The target is a thioredoxin family protein from Microbacteriaceae.

Target sequence, numbered sequentially: MATIELLHIAGCPNSELTLVRLQRAVDNAMPSNTLITSTVVDSAETAAQVPFAGSPTILVDGVDLFPTDGRTTDLACRIYHTPNGPAGSPTQQQIEAALAAHG

Starting binder, a nanobody, also numbered sequentially along its chain: QVQLVESGGGLVQAGGSLRLSCAASGRLSSSYAMGWFRQAPGKEREFVAVVAMSSGRTDYAHSVKGRFTISRDNAKNTVYLQMNSLKPEDTAVYYCAVIMFGEDNTLKTYWGQGTQVTVSS

Predicted starting complex, target first:
């Protein structure tokens, strides 16, 4: 059973849309009882304890769903490269594809 | 516990318009989204539209983009769905949803009871 975790900073405007997209992607691609949990990254110490790459970061089994070379302890927003250009959240389709490829 | 009160459904001829509204109350997170899903007879519930309540950012299903507009009144924890250019295939029960992390820190969707939209040809 995969564990899914959203790492985010409080007040990040990108988190609300990402959680919706993540829930939809999980509903489509994962078992019906798959849980998505939240970790608020509120300090450099907390950021150092998880593989945080900016807000939001999506982890599946503790691994960044969109691997980058840039773990960070900075409490900052993350940029995703999407078909519509750089954005603060991956697209619904990007999340679904990444979940399906997780294996 | 979150309560959702939907309104605005009904019967309309193809090409017509309806406006749905939904007010949320109860234990709402400081960061949440509201949206609309629909379920036609014999089909699975499908996503229609969502708005991030703080930022105002929106997503739409491809089938409704350009015809439906979601908006919110964040002060009233209320979401609206303006449905224009309605087609018979839009006939469904429309469910309001609140999507947020619950007190147990898991992501949850809270559903309204649904409102019927029927589009006649």
């Amino acid at each position: 059973m995969a564990t899914i975790e959203l790492l985010h900073i409080a007040g990040c405007p990108n988190s609300e849309l990402t959680l919706v997209r993540l829930q939809r992607a999980v509903d489509n691609a994962m078992p019906s009882n798959t849980l998505i949990t939240s970790t608020v990254v509120d300090s450099a110490e907390t950021a150092a304890q998880v593989p945080f790459a900016g807000s939001p970061t999506i982890l599946v089994d503790g691994v960044d769903l969109f691997p980058t070379d840039g773990r960070t302890t900075d409490l900052a927003c993350r940029i995703y490269h999407t078909p519509n250009g750089p954005a603060g959240s991956p697209t619904q389709q990007q999340i679904e594809a990444a979940l399906a490829a997780h294996g | 516990q979150v309560q959702l009160v939907e309104s605005g459904g009904g019967l309309v001829q193809a090409g017509g318009s309806l406006r749905l509204s939904c007010a949320a109350s109860g234990r709402l997170s400081s960061s949440y989204a509201m949206g609309w899903f629909r379920q036609a007879p014999g089909k699975e519930r499908e996503f229609v539209a969502v708005v991030a309540m703080s930022s105002g950012r929106t997503d739409y299903a491809h089938s409704v983009k350009g015809r439906f507009t979601i908006s919110r009144d964040n002060a009233k924890n209320t979401v609206y769905l303006q449905m224009n250019s309605l087609k018979p295939e839009d006939t469904a029960v429309y469910y309001c949803a609140v999507i947020m992390f619950g007190e147990d820190n898991t992501l949850k969707t809270y559903w309204g009871q649904g409102t019927q939209v029927t589009v006649s040809s």

Every structure and outcome here is computed by a model, and no experiment has tested any of them.

## Trial 1: S31M, Y32H, R57E

Two edits fall in the binder's CDR1, S31M and Y32H, and one in CDR2, R57E. What happens when all three are made in the starting design?

Result: predicted binding is stronger, so all three edits are carried forward into the template. S31 hydrogen-bonds to the target's E16; M31 instead packs against H8, S15, E16 and L19. H32 keeps the backbone hydrogen bond to E16 that Y32 makes. At position 57, R57's hydrogen bond to N14 gives way to packing of E57 on L17. The longer, greasier M31 probably suits L19, but the three edits come together and none can claim the gain.

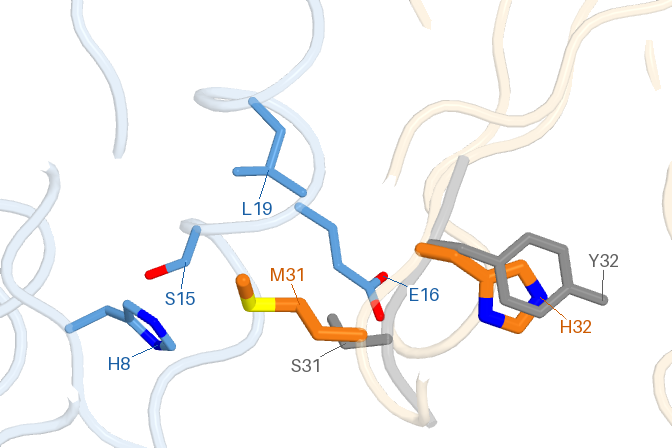
Close-up of S31M and Y32H, with the old side chains gray, the new ones orange, and target residues H8, S15, E16 and L19 blue. Throughout, dashed lines are the polar contacts of just the one model drawn; the discussion ignores those that don't recur across predictions.

## Trial 2: A52R, S54T, I99T

Now CDR2 receives A52R and S54T, while CDR3 receives I99T. Does the template gain or lose?

Result: predicted binding is far weaker, and the template stays as it is. In the template, A52 packs on the target's E16, S54 hydrogen-bonds to E16 through both backbone and side chain, and I99 packs on L19 and V20. With the edits, the model settles on no reliable placement, so there are no new contacts to read. R52 is much bulkier than A52 and may not fit, though the blame cannot be divided among the three.

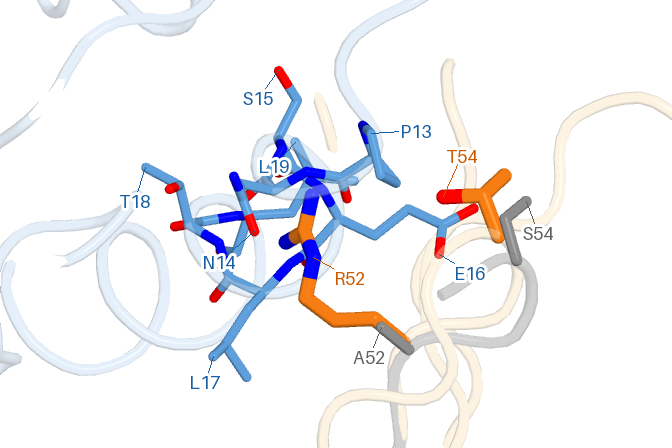
Close-up of A52R and S54T, the variant laid onto the earlier pose, with target residues P13 to L19.

## Trial 3: H32K, S55G, T106I

One edit is made in each binder loop: H32K in CDR1, S55G in CDR2 and T106I in CDR3. Where does this leave the interface?

Result: the modelled interface deteriorates, and none of the edits is kept. K32 packs on the target's E16 and L19 but gives up H32's backbone hydrogen bond to E16. G55 loses S55's packing on P13, as expected of a residue with no side chain. I106 still packs on L35, as T106 does. The binder's D59 gains a salt bridge with R24, yet M31 loses H8, S15 and E16. The losses seem to outweigh the gains.

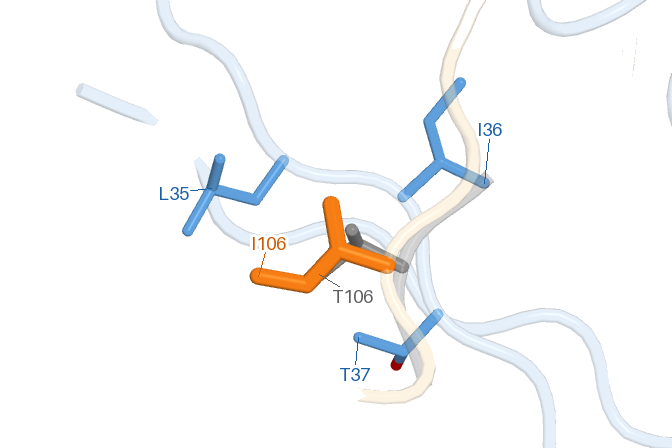
Close-up of T106I beside target residues L35, I36 and T37.

## Trial 4: D59W

Suppose a single CDR2 residue changes, D59 to W. How does the variant compare with the template?

Result: it fares far worse in predicted binding and is set aside. D59 packs on the target's L17 and forms a salt bridge with R21. The model finds no dependable pose for the variant. W59 carries no charge to pair with R21 and is much larger, and either difference could account for the drop.

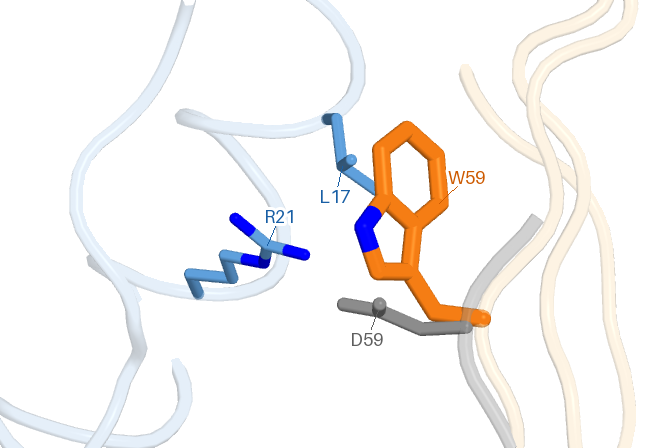
Close-up of D59W, the variant laid onto the earlier pose, with target residues L17 and R21.

## Trial 5: M31S, H32Y, K108R

Here M31S and H32Y restore the starting residues in CDR1, and K108R is added in CDR3. Is anything lost?

Result: yes, predicted binding is weaker, and the template keeps M31, H32 and K108. S31 hydrogen-bonds to the target's E16 but no longer packs on H8, S15 or L19. Y32 retains the backbone hydrogen bond to E16. R108 loses K108's slight touch on Q23, and the binder's N105 swaps its side-chain contacts with S38 for a backbone-to-backbone hydrogen bond. Losing M31's broad greasy contact is a likely factor, though K108R clouds the comparison.

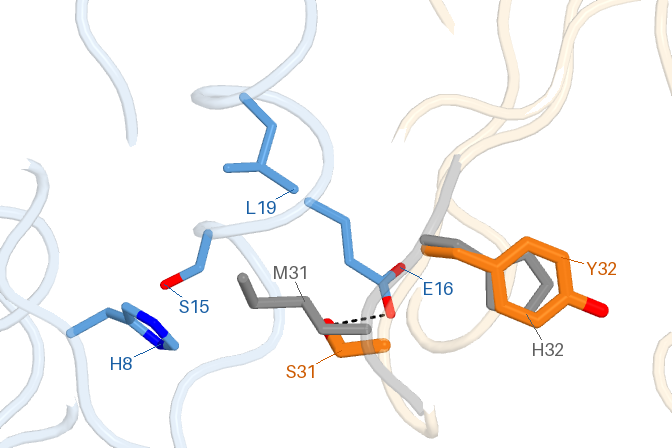
Close-up of M31S and H32Y with target residues H8, S15, E16 and L19.

## Trial 6: N105Q, K108S, T109S

Three neighbouring stretches of CDR3 are altered: N105Q, K108S and T109S. What does the model make of them?

Result: the modelled interface deteriorates, and the edits are dropped. N105 packs on the target's S38, and its side chain hydrogen-bonds to the S38 backbone. Q105 has only a backbone-to-backbone hydrogen bond there. Positions 108 and 109 graze Q23 both before and after. The change at 105 is therefore the visible one, perhaps because Q is longer than N, but no variant here tests it alone.

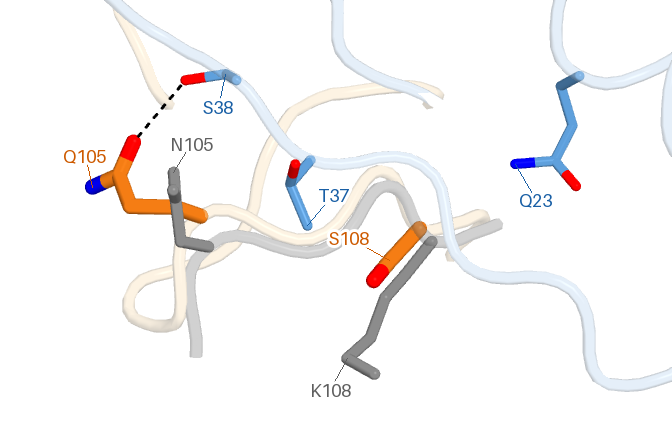
Close-up of N105Q and K108S with target residues Q23, T37 and S38.

## Trial 7: M53S

In CDR2, M53 becomes S. Does trading a long greasy side chain for a small polar one help or hurt?

Result: it helps; predicted binding is stronger, and S53 joins the template. M53 makes a backbone hydrogen bond to the target's E16. S53 keeps that and adds one from its side chain, while H32 loses its own backbone hydrogen bond to E16. A small polar residue plausibly suits the charged E16 better than M does, and as the only edit, M53S earns the credit.

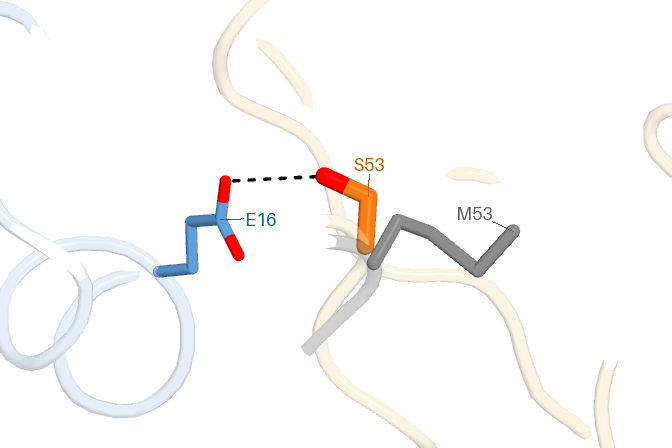
Close-up of M53S beside target residue E16.

## Trial 8: F101M, L107N, T109I

CDR3 takes three edits: F101M, L107N and T109I. Can the template absorb them?

Result: no, predicted binding is far weaker, and the template is unchanged. F101 packs on the target's L6, L19, I36, T37 and S38. L107 packs on L19, Q23 and I36 and shares a backbone-to-backbone hydrogen bond with I36. T109 only grazes Q23. The variant yields no trustworthy pose. Polar N107 is a poor match for greasy L19 and I36, which may contribute, but the edits are not separated.

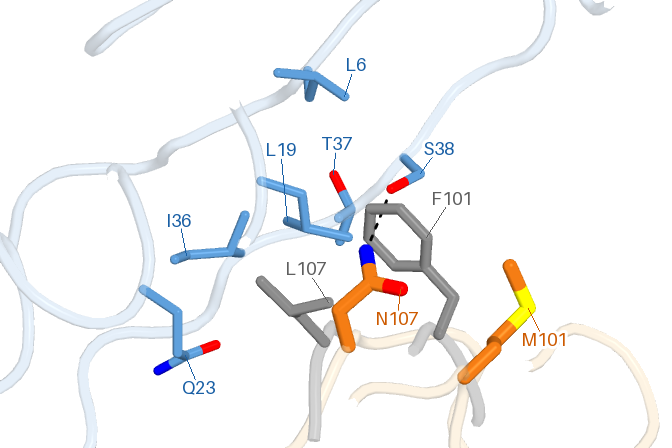
Close-up of L107N and F101M with target residues L6, L19, Q23, I36, T37 and S38.

## Trial 9: A33V

A small CDR1 residue, A33, grows into V. What does the extra bulk do?

Result: the modelled interface improves, and V33 is carried forward. A33 lightly touches the target's E16 and V20, whereas V33 packs on L17 and V20. The binder's framework residue F47 also comes to pack on V20, and S55 gains backbone and side-chain hydrogen bonds to E16. The larger greasy side chain probably fills space beside L17 and V20.

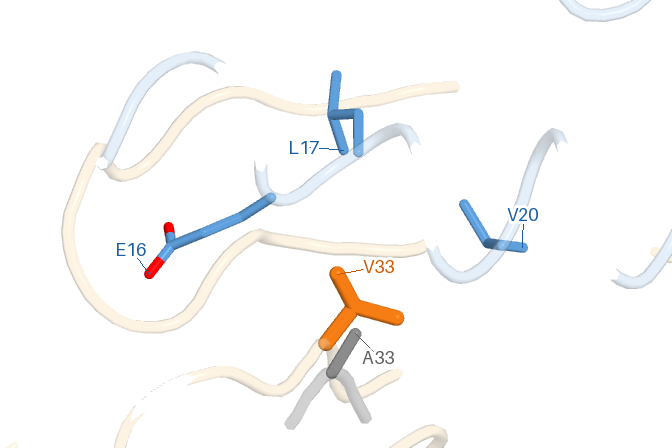
Close-up of A33V with target residues E16, L17 and V20.

## Trial 10: V33P, I99F, T106G

V33P is made in CDR1, with I99F and T106G in CDR3. Does the template tolerate the set?

Result: predicted binding is far weaker, and all three are rejected. The pose shifts. V33 packs on the target's L17 and V20, but P33 packs on E16; F99 keeps V20 and loses L19; G106 exchanges T106's packing on L35 for a backbone-to-backbone hydrogen bond with I36. E57 gains a salt bridge with R21 and H32 gains contacts with E16, yet M31 loses H8, E16 and L19. Rigid P33 may disturb its loop, though the other edits could matter as much.

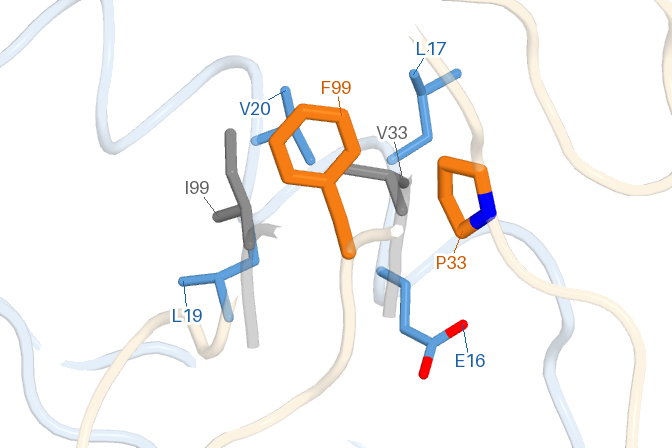
Close-up of V33P and I99F with target residues E16, L17, L19 and V20.

## Trial 11: F101H

One CDR3 residue changes: F101 becomes H. How much rests on it?

Result: a great deal, since predicted binding is far weaker, and F101 stays. F101 packs on the target's L6, L19, I36, T37 and S38. In the variant the binder sits differently, and H101 hydrogen-bonds to H8 and E16 and packs on A10. H is more polar than F, which likely makes it a poor substitute among greasy residues.

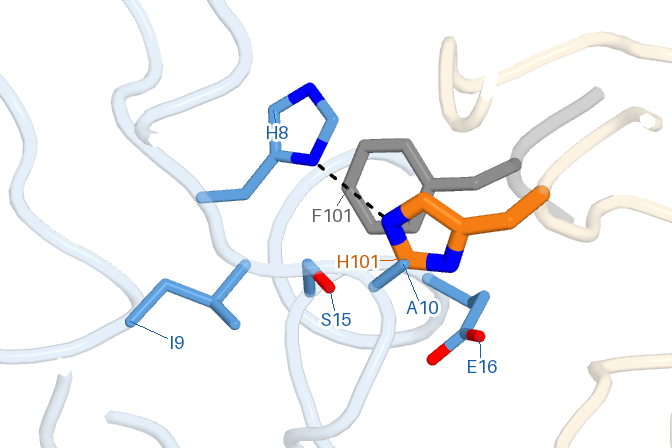
Close-up of F101H, the old binder laid onto the new pose, with target residues H8, I9, A10, S15 and E16.

## Trial 12: V50I, F101H, N105E

F101H returns, now alongside V50I in CDR2 and N105E in CDR3. Do the companions change the picture?

Result: they do not rescue it; predicted binding is far weaker, and the template stands. I50 packs on the target's V20, just as V50 does. H101 moves to H8 and A10, and E105 trades every S38 contact for packing on A10. The pose shifts, taking M31 from H8, E16 and L19 to G11, C12 and P13. Because F101H alone is just as damaging in kind, it probably drives much of this loss.

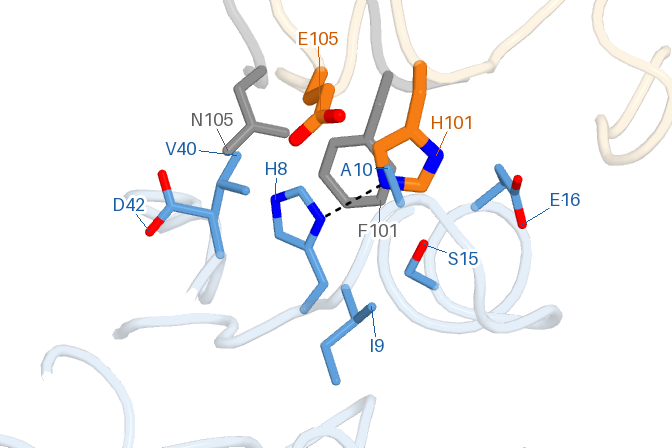
Close-up of F101H and N105E, the old binder laid onto the new pose, with target residues including H8, A10 and E16.

## Trial 13: D59E, I99Y, F101I

D59E in CDR2 is combined with I99Y and F101I in CDR3. Which way does the balance tip?

Result: neither way; predicted binding is essentially unchanged, and the template is kept. E59 preserves D59's salt bridge with the target's R21, as its matching charge would suggest. Y99 holds L19 and V20 and adds Q23. I101 keeps only L19 and S38 from F101's wider set. V33 gains L19 and F37 gains R24, while F47 loses V20 and N105 loses its side-chain contacts with S38. Gains and losses may offset one another.

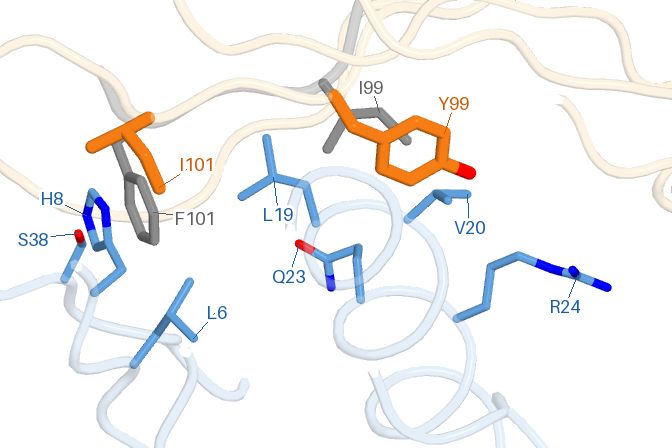
Close-up of F101I and I99Y with target residues L6, H8, L19, V20, Q23, R24 and S38.

## Trial 14: S53T, F101N, N105D

S53T is made in CDR2, and F101N and N105D in CDR3. Does the interface hold?

Result: it deteriorates greatly in the model, and the edits are discarded. S53 hydrogen-bonds to the target's E16 through backbone and side chain, F101 packs on L6, L19, I36, T37 and S38, and N105 bonds to and packs on S38. The variant gives no pose worth reading. Putting polar N101 in a greasy setting is a likely contributor, but S53T and N105D remain untested alone.

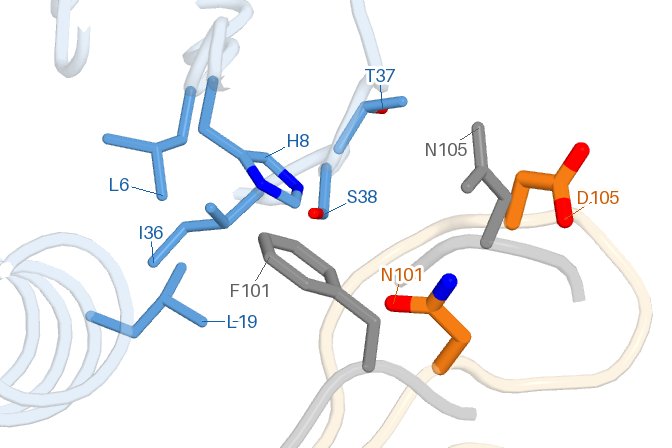
Close-up of F101N and N105D with target residues L6, H8, L19, I36, T37 and S38.

## Trial 15: A52K, M100V, L107N

This variant pairs A52K in CDR2 with M100V and L107N in CDR3. What follows?

Result: predicted binding is far weaker, and nothing is carried over. A52 packs on the target's E16, M100 only brushes L19, and L107 packs on L19, Q23 and I36 with a backbone-to-backbone hydrogen bond to I36. Again the model reaches no reliable arrangement. K52's size and N107's polarity are both plausible causes, and the trial cannot choose between them.

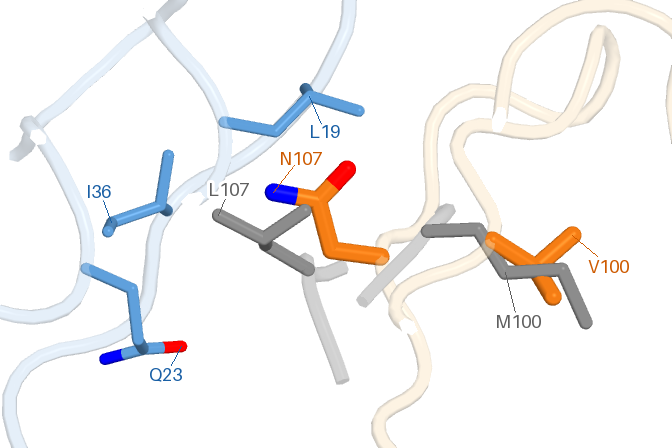
Close-up of L107N and M100V, the variant laid onto the earlier pose, with target residues L19, Q23 and I36.

## Trial 16: D59Y, F101Y, N105R

D59Y in CDR2 joins F101Y and N105R in CDR3. Does the binder stay where it is?

Result: no, and predicted binding is far weaker, so the template remains. The binder lands elsewhere on the target. Y59 packs on H81 instead of pairing with R21; Y101 contacts N14, C77, R78 and I79; R105 reaches G11, L75 and C77. Y59 lacks the charge that D59 offers R21, which may help explain the move, but three edits are involved.

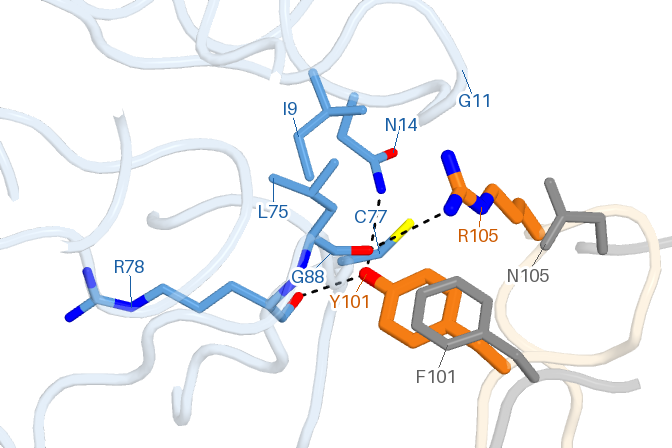
Close-up of F101Y and N105R, the old binder laid onto the new pose, with target residues including N14, L75, C77 and R78.

## Trial 17: F101M

M now replaces F101 on its own. Is another greasy side chain good enough?

Result: not quite, as predicted binding is weaker, and F101 is retained. M101 still packs on the target's L6 and S38 but loses L19, I36 and T37, and N105 no longer packs on S38. M is greasy yet lacks F's aromatic ring, which probably costs it contact.

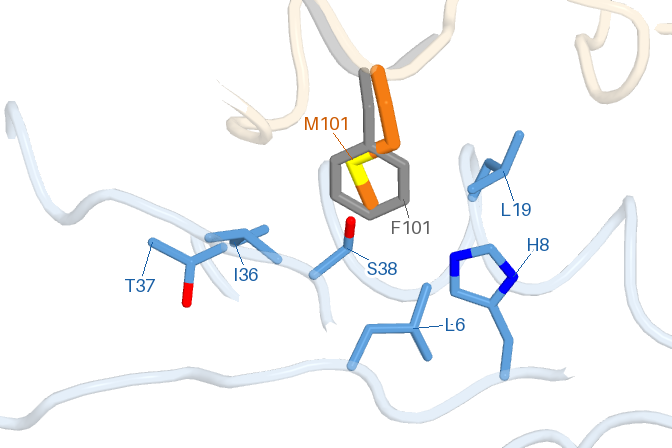
Close-up of F101M with target residues L6, H8, L19, I36, T37 and S38.

## Trial 18: N105Y

What if N105, in CDR3, becomes the much larger, aromatic Y?

Result: predicted binding is about the same, and the template keeps N105. Y105 retains the backbone-to-backbone hydrogen bond with the target's S38 but loses N105's side-chain hydrogen bond and packing there. S55 also loses its side-chain hydrogen bond to E16, and T106 its packing on L35. The contacts alone do not show why these losses cost so little.

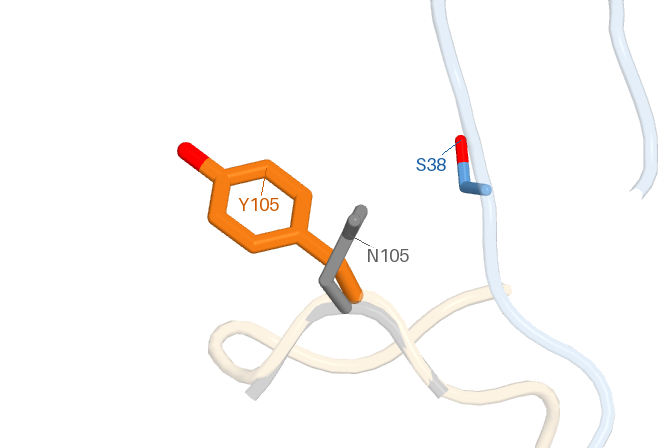
Close-up of N105Y beside target residue S38.

## Trial 19: S30A

Finally for CDR1, S30 loses its hydroxyl and becomes A. Does the model notice?

Result: hardly; the modelled interface is level with the template's, which keeps S30. Both S30 and A30 only skim the target's E16, so there is little contact here to gain or lose.

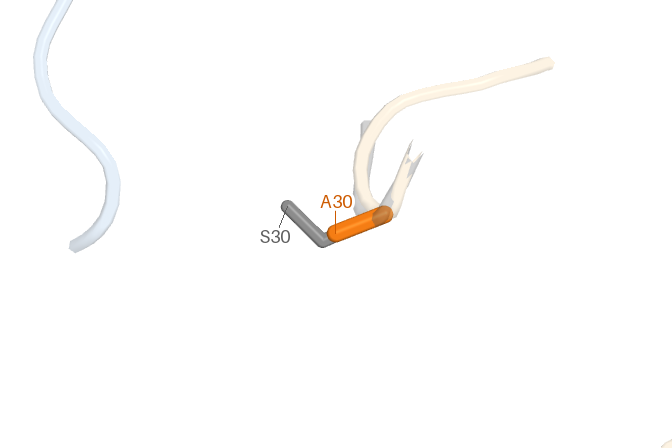
Close-up of S30A, with no target residue near enough to be drawn.

## The best design

The overall best is the template from Trial 9, which carries S31M, Y32H, A33V, M53S and R57E. Its predicted binding is far stronger than the starting design's.

Final binder sequence: QVQLVESGGGLVQAGGSLRLSCAASGRLSSMHVMGWFRQAPGKEREFVAVVASSSGETDYAHSVKGRFTISRDNAKNTVYLQMNSLKPEDTAVYYCAVIMFGEDNTLKTYWGQGTQVTVSS

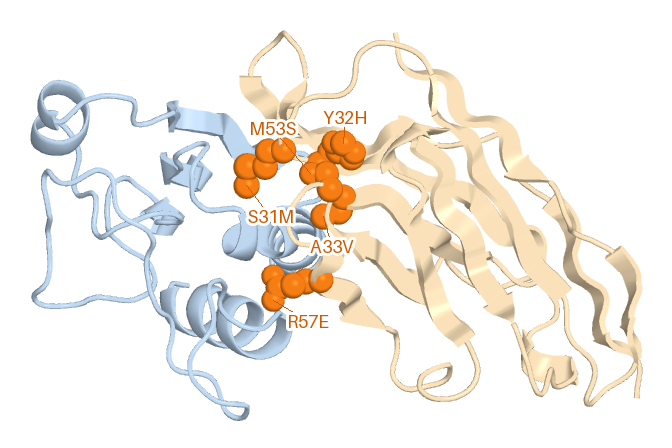
The whole final complex, target pale blue and binder pale orange, with the side chains that differ from the start as orange spheres.

## What this target wants from a binder

The predictions favor a greasy CDR3 core. Position 101 matters most clearly: F packs across L6, L19, I36, T37 and S38, and alone M is worse and H far worse. I is tolerated in one combination. L107 beside L19 and I36 looks important too, since both variants with N there collapse, though always with other edits.

Around the target's E16, the predictions favor small polar residues in CDR2. S53 is supported by its own trial; S54 and S55 also bond to E16, but their replacements were tested only in company. A52 is best left small, with the same caution about R and K.

In CDR1, V33 suits L17 and V20, and M31 probably helps by reaching H8 and L19. At position 59, an acidic residue facing R21 is favored: W alone is far worse, while E is tolerated in a combination. Position 105 is more forgiving, since Y matches N, and S30 appears nearly neutral.

What to avoid, on these predictions, is polarity in the greasy core, loss of the acidic group at 59, and bulk at 52.